Client: The target is a phage regulatory protein from Enterobacterales.

Its sequence is: MATLISIYIPKAKLTTKEFAELHGMKPRTVRSWCEKGILSQDKKSHKNSRNTIHYLKYIERQTRQALGHNRFQIIVGREPSCTQ

The starting nanobody is: QVQLQESGGGLVQAGGSLRLSCAASGRTLSLYSTGWYRQAPGKEREFVATISRAEILIRADSVKGRFTISRDNAKNTVYLQMNSLKPEDTAVYYCAAALPDPLNPIPYRESDFDYWGQGTQVTVSS

Here is the predicted structure of the unmutated complex.
């Protein structure tokens, strides 16, 4: 089915800090969202300081909920330059 | 409260280019999602493109490859570069801004935007 909109995001995964900065949230609130399952995370190792959020999954879910359909695509990176 | 002022519209021949500007005053535009809509006579407003605070770019596929949205934070201005213009692009183009909402990271519906400019006319002749 043809898409109606294209969505370009900077990264497929973000740290808690990156998500907080990009969305104007306190890190405590972002952690609370992860605990509540609003944001999906990678599994952590005991020695690993990585707290990575599946940002692509989050944007996909929020877009589908907002539109009520899936006629969209999500692209990681910049939009290509226009050609004339 | 932010005030938006569009500029750069005008009359252009098909195949030509225009760059629209949306300058903001009162507040820093980088804290908002800013988008462009257009309305042709007798038609409803149509989404064109949005650039969010989080650098998320959203663009209608009807203008894919021809229109590009960008932001210059130093000038507190958002741009719509329009290339390969067609007569069907003739419309009043409106700039709009939405307050940040992490529960709606993808503002694209007319109702998602809180502030609107007055519009600038783009007319594309054949």

Consultant: The structures and binding effects here are all model predictions, so experiments might show something different.

Client: Does L57F weaken the interaction between the binder and the target?

Consultant: No, the predicted interaction is essentially unaffected. Binder L57, in CDR2, lies against the target's Y8, and their backbones share a hydrogen bond. Phenylalanine keeps both contacts, and its ring seems to add nothing useful. The starting design remains the incumbent, the best design so far, on which each mutant is built.

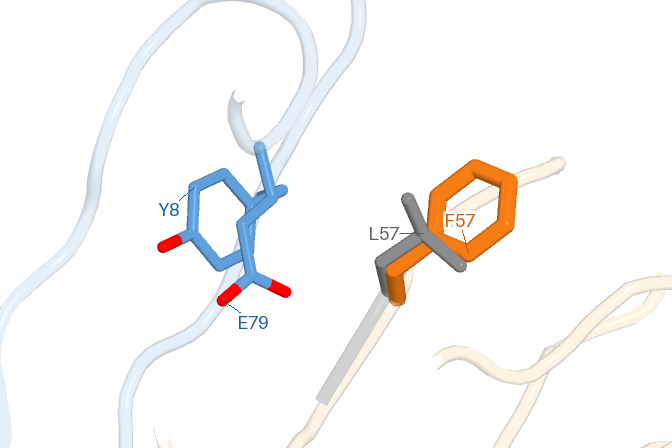
L57F is shown with target Y8 and E79, with the old side chain gray, the new one orange and the target's residues blue. Each close-up shows one of several predicted models, with close polar atoms joined by dashes; the text goes by what most predictions agree on, which may be fewer bonds.

Client: How would you characterise the impact of I106Y on the bound state?

Consultant: The modelled bound state is destabilised, so I106 stays. This CDR3 isoleucine sits against target I7 and I59. Tyrosine leaves I7, lies along target I59, Q62 and T63, and hydrogen bonds to their backbone and to the T63 side chain. Despite those new bonds, the ring is probably too bulky for this spot between strand and helix.

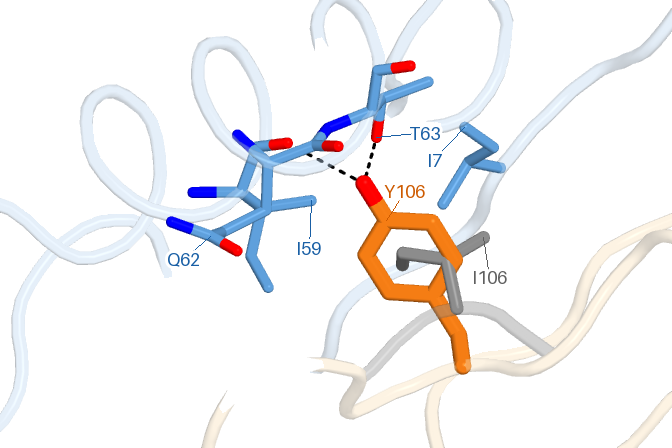
I106Y is shown with target I7, I59, Q62 and T63.

Client: How does L57M change affinity for the target?

Consultant: It probably leaves the predicted affinity unchanged, and the incumbent stands. Flexible methionine reproduces leucine's contact with target Y8 and keeps the backbone hydrogen bond, which needs no particular side chain.

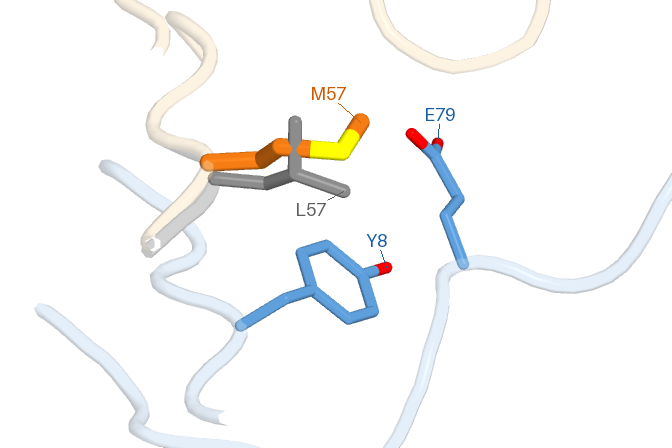
L57M is shown with target Y8 and E79.

Client: Is the interaction with the target likely to be reinforced by R59Y?

Consultant: Yes, it is predicted to be reinforced, and this mutant becomes the incumbent. In CDR2, R59 forms a salt bridge with target E79 and a backbone hydrogen bond with target S6. Tyrosine keeps the backbone bond, replaces the salt bridge with a hydrogen bond to E79, and also rests against target Y8. Engaging Y8 and E79 together plausibly explains the gain. Nearby, binder K64 comes against S6, while binder D61 loses its contact with target I5 and its hydrogen bonds to target T3 and the S6 backbone.

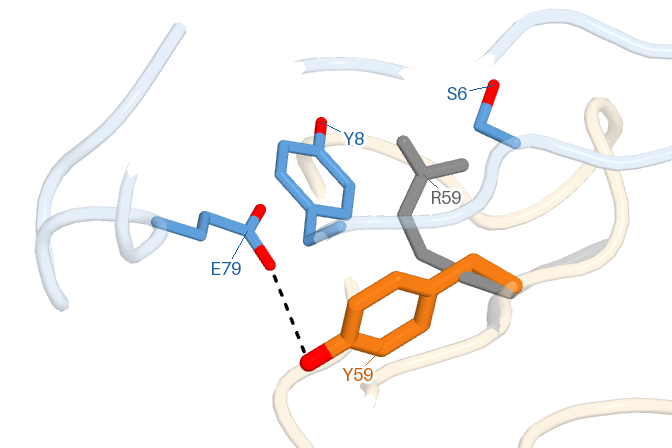
R59Y is shown with target S6, Y8 and E79.

Client: Does I56Y weaken the interaction?

Consultant: Yes, it greatly weakens the predicted interaction, so the swap is dropped. In the incumbent, I56 of CDR2 nestles against target I9. Tyrosine touches target I9, P10, Y55 and I59, but touching more need not mean fitting better. My inference is that this hydrophobic site suits a compact aliphatic side chain and poorly accommodates a large ring with a polar tip.

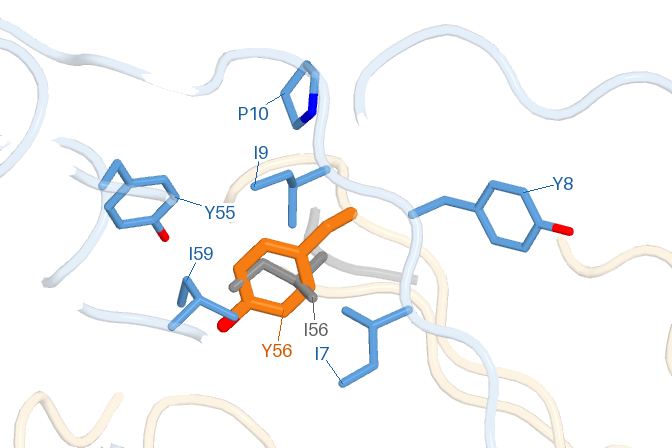
I56Y is shown with target residues including I9, P10, Y55 and I59.

Client: What is the impact of L103Y on the bound state?

Consultant: The computed stability is about the same, so L103 stays. Leucine and tyrosine at this CDR3 position both lean on target W33. Its broad indole ring appears to accept an aliphatic or an aromatic partner equally well.

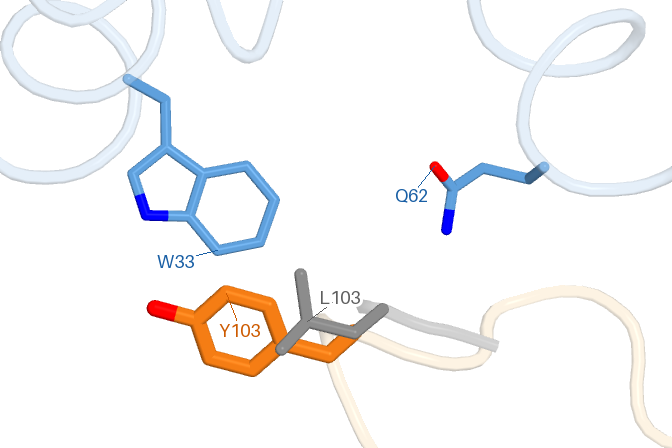
L103Y is shown with target W33 and Q62.

Client: How does R109N change affinity?

Consultant: The predictions suggest it probably stays the same, and the incumbent holds. R109, in CDR3, lies against target A66 and hydrogen bonds to its backbone, whereas the shorter asparagine only grazes it. The arginine's contacts seem to be worth little, perhaps because holding a long, flexible side chain in place has its own cost.

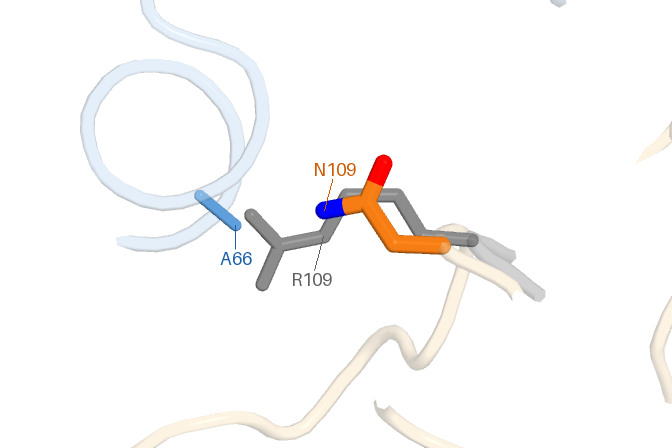
R109N is shown with target A66.

Client: Is R53S likely to reinforce the interaction?

Consultant: No, the modelled interaction is likely left as is, and R53 is retained. This CDR2 arginine only brushes target L22 and G24, and serine just brushes L22. There is apparently little to lose by removing the long, charged side chain.

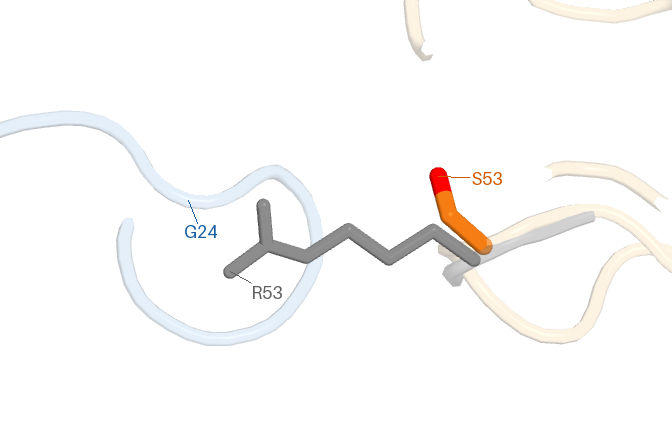
R53S is shown with target G24.

Client: Does E55G weaken the binder's hold on the target?

Consultant: No, the predicted hold is essentially unaffected, so the incumbent keeps E55. This CDR2 glutamate has only glancing contact with target Y8, as does glycine. Tolerating the loss of the whole side chain suggests that its charge contributes little.

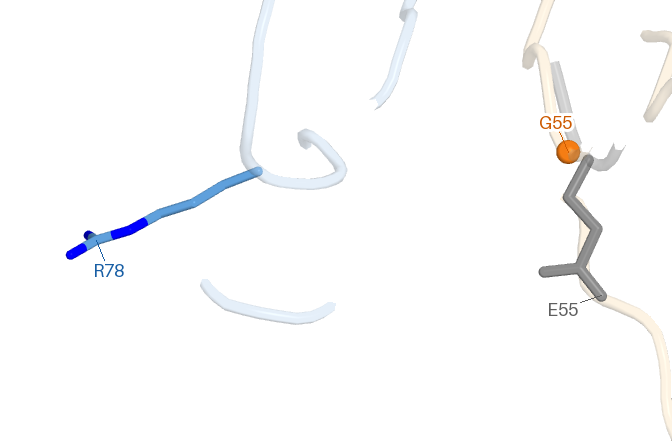
E55G is shown with target R78.

Client: How would you characterise the impact of L57F now that the binder carries R59Y?

Consultant: The bound state is predicted to be about as stable as before, and leucine stays. Phenylalanine again preserves the backbone bond and packing with target Y8, and this time it also reaches target E79. That extra contact with a charged residue brings no evident benefit.

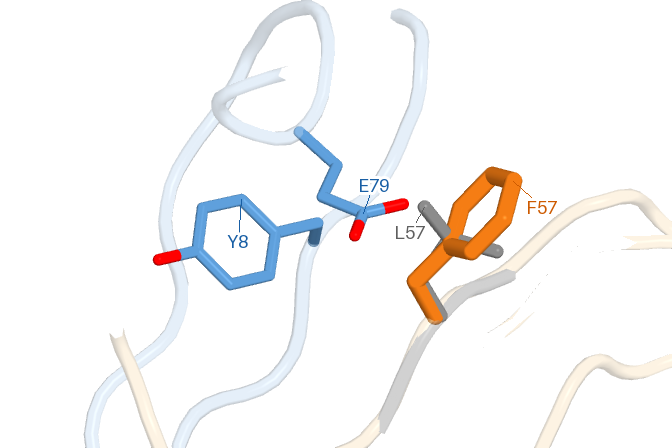
L57F is shown beside target Y8 and E79.

Client: What does F113M do to affinity?

Consultant: It probably leaves the computed affinity unchanged, so the swap is not kept. Neither phenylalanine nor methionine at this CDR3 position makes lasting contact with the target, which fits a neutral result.

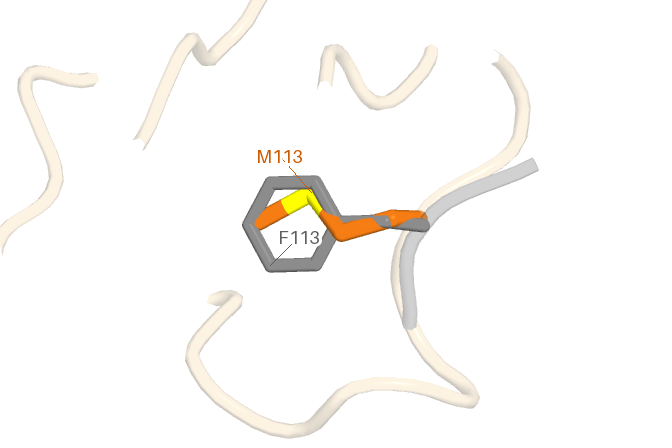
F113M is shown with no target residue close enough to be drawn.

Client: Is the interaction likely to be reinforced by I58M?

Consultant: No, it is expected to stay as it is, and so does the incumbent. I58, in CDR2, covers I5 and I7 on the target's strand, and methionine, also hydrophobic, covers the same patch. Target I59 gains contact with binder I56 and loses it with binder P105, with no apparent net effect.

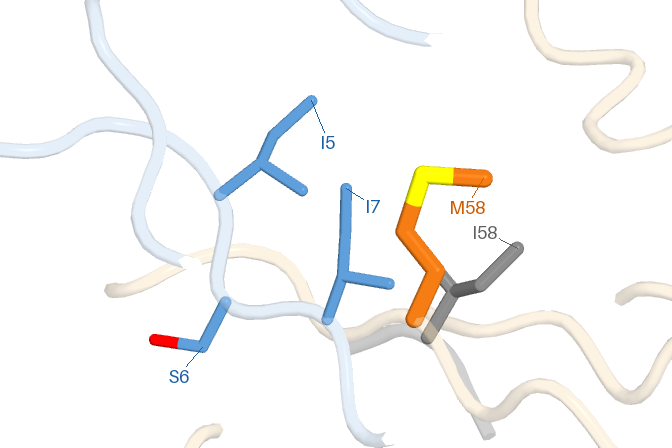
I58M is shown with target I5, S6 and I7.

Client: Does Y59W weaken the interaction with the target?

Consultant: Yes, it weakens the predicted interaction, so Y59 stays. Tryptophan keeps the backbone bond to target S6 and still meets target Y8, but loses both the packing and the hydrogen bond with target E79. An aromatic ring alone seems insufficient. Tyrosine's shape and hydroxyl probably let it serve both neighbours, where arginine favors E79 and tryptophan Y8.

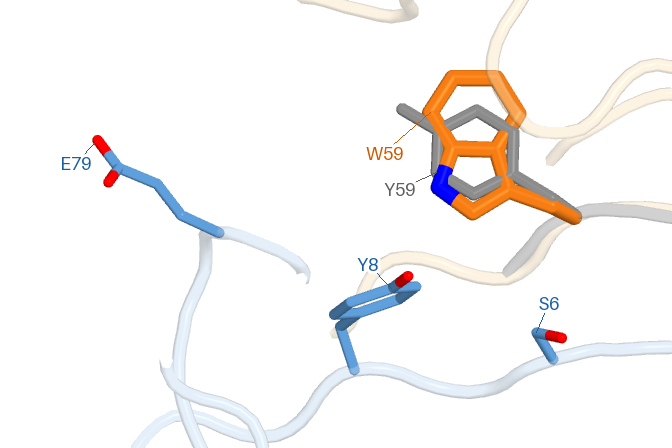
Y59W is shown with target S6, Y8 and E79.

Client: How would you describe the effect of R109D on the bound state?

Consultant: Its modelled stability is unaltered, and R109 remains. Aspartate gives up the arginine's contacts with target A66 and finds no steady partner, while binder D61 regains its hydrogen bond to target T3. Since even charge reversal is tolerated, position 109 looks peripheral.

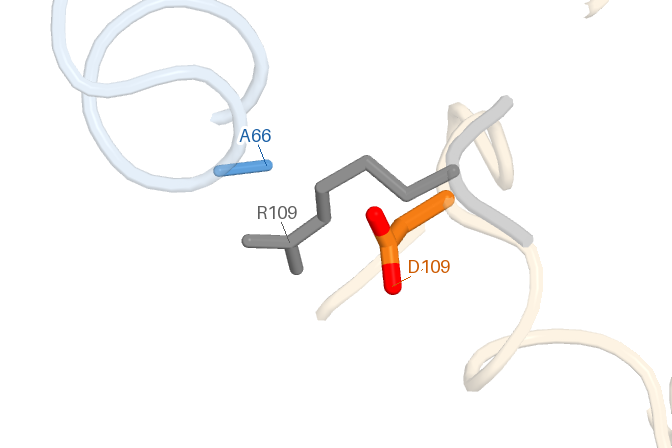
R109D is shown with target A66.

Client: How does R53N change affinity for the target?

Consultant: Probably no change is to be expected, so the incumbent stands. Arginine skims target L22 and G24, and asparagine skims target L22 and H23. As with serine, the side chain seems too loosely engaged to matter.

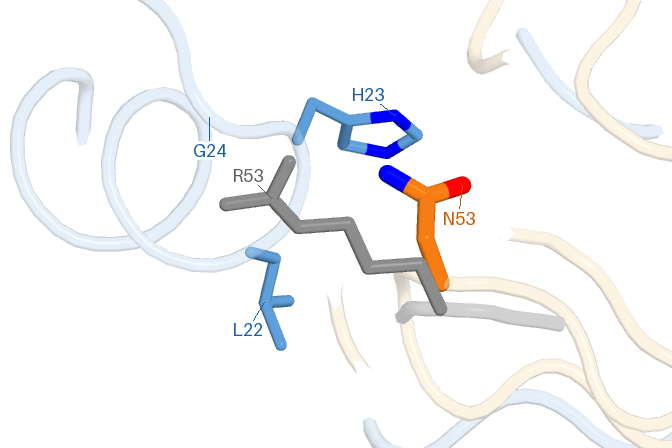
R53N is shown with target L22, H23 and G24.

Client: Is I106T likely to reinforce the interaction?

Consultant: Yes, the computed interaction is reinforced, and I106T joins R59Y in the incumbent. Isoleucine contacts target I7 and I59. Threonine lets go of I59, keeps I7 and adds a hydrogen bond to target T63. Small and branched, with a methyl and a hydroxyl, it seems to match a site that is partly greasy and partly polar. Tyrosine also bonds to T63, but is much larger and loses I7.

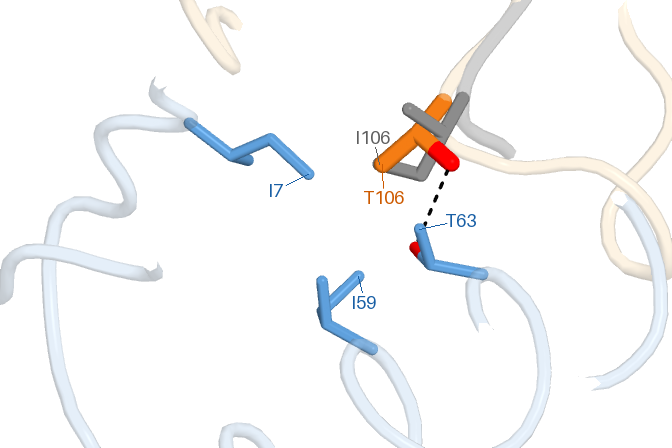
I106T is shown with target I7, I59 and T63.

Client: Does Y108T weaken the interaction?

Consultant: No, the predicted interaction tightens, and Y108T is added to the incumbent. Y108, in CDR3, rests on target I5 and L67, which threonine scarcely reaches. Binder L57 also stops packing against target Y8. These lost contacts do not explain the improvement. Relief of crowding is possible, but that is only a guess.

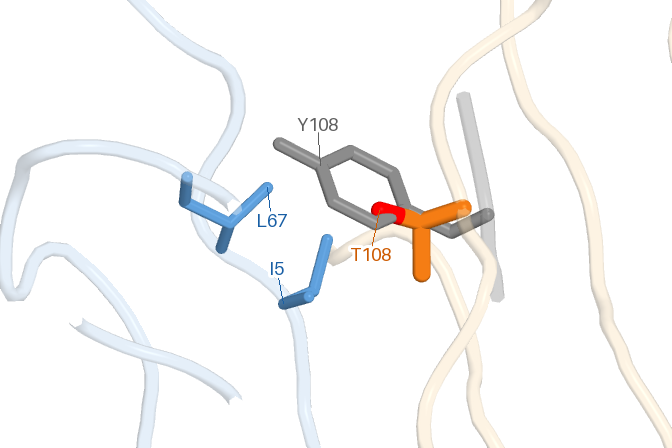
Y108T is shown with target I5 and L67.

Client: How would you characterise the impact of P105F on the bound state?

Consultant: The bound state is predicted to be destabilised, so P105 stays. This CDR3 proline fits against Y58, I59 and Q62 on a target helix. Phenylalanine keeps Y58 and I59, loses Q62 and extends to target F19 and H23. Binder L57 regains its packing with target Y8, but binder Y59, P102 and L103 lose theirs with target E79, M25 and W33, respectively. Replacing a compact, rigid proline with a large ring probably shifts the loop and unseats its neighbours.

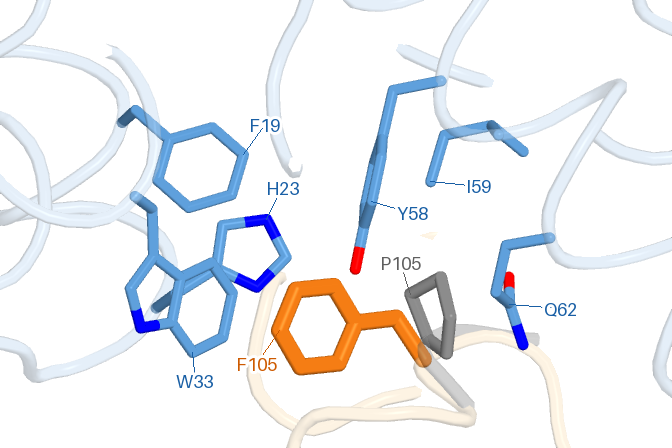
P105F is shown with target F19, H23, W33, Y58, I59 and Q62.

Client: Which design ranks best overall?

Consultant: The R59Y/I106T/Y108T mutant does. It is predicted to bind far better than the starting design, and its interface is modelled with confidence.

Its sequence is: QVQLQESGGGLVQAGGSLRLSCAASGRTLSLYSTGWYRQAPGKEREFVATISRAEILIYADSVKGRFTISRDNAKNTVYLQMNSLKPEDTAVYYCAAALPDPLNPTPTRESDFDYWGQGTQVTVSS

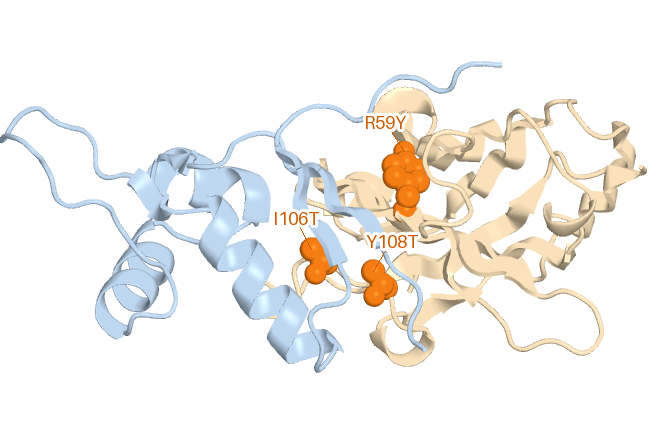
The whole final complex is shown with the target pale blue, the binder pale orange and the side chains of R59Y/I106T/Y108T as orange spheres.

Client: What does this target want from a binder?

Consultant: The predictions favor backbone pairing along the target's strand, with binder L57, Y59 and D61 bonding to target Y8, S6 and L4. Hydrophobic side chains cover the residues in between: binder F47 meets target I5, binder I58 meets I5 and I7, and binder I56 meets I9. At binder position 59 they favor tyrosine, which reaches both target Y8 and E79.

In CDR3, the favored design keeps compact P105 against the target helix, with P102 and L103 on target W33. Threonine is preferred at 106, where it links target I7 and T63, and also at 108, for reasons that remain unclear.

The predictions argue against large aromatics at binder positions 56, 105 and 106, even when they add contacts, and against tryptophan at 59. They are indifferent to the swaps tried at 53, 55, 109 and 113, and accept the alternative hydrophobic or aromatic side chains tried at 57, 58 and 103.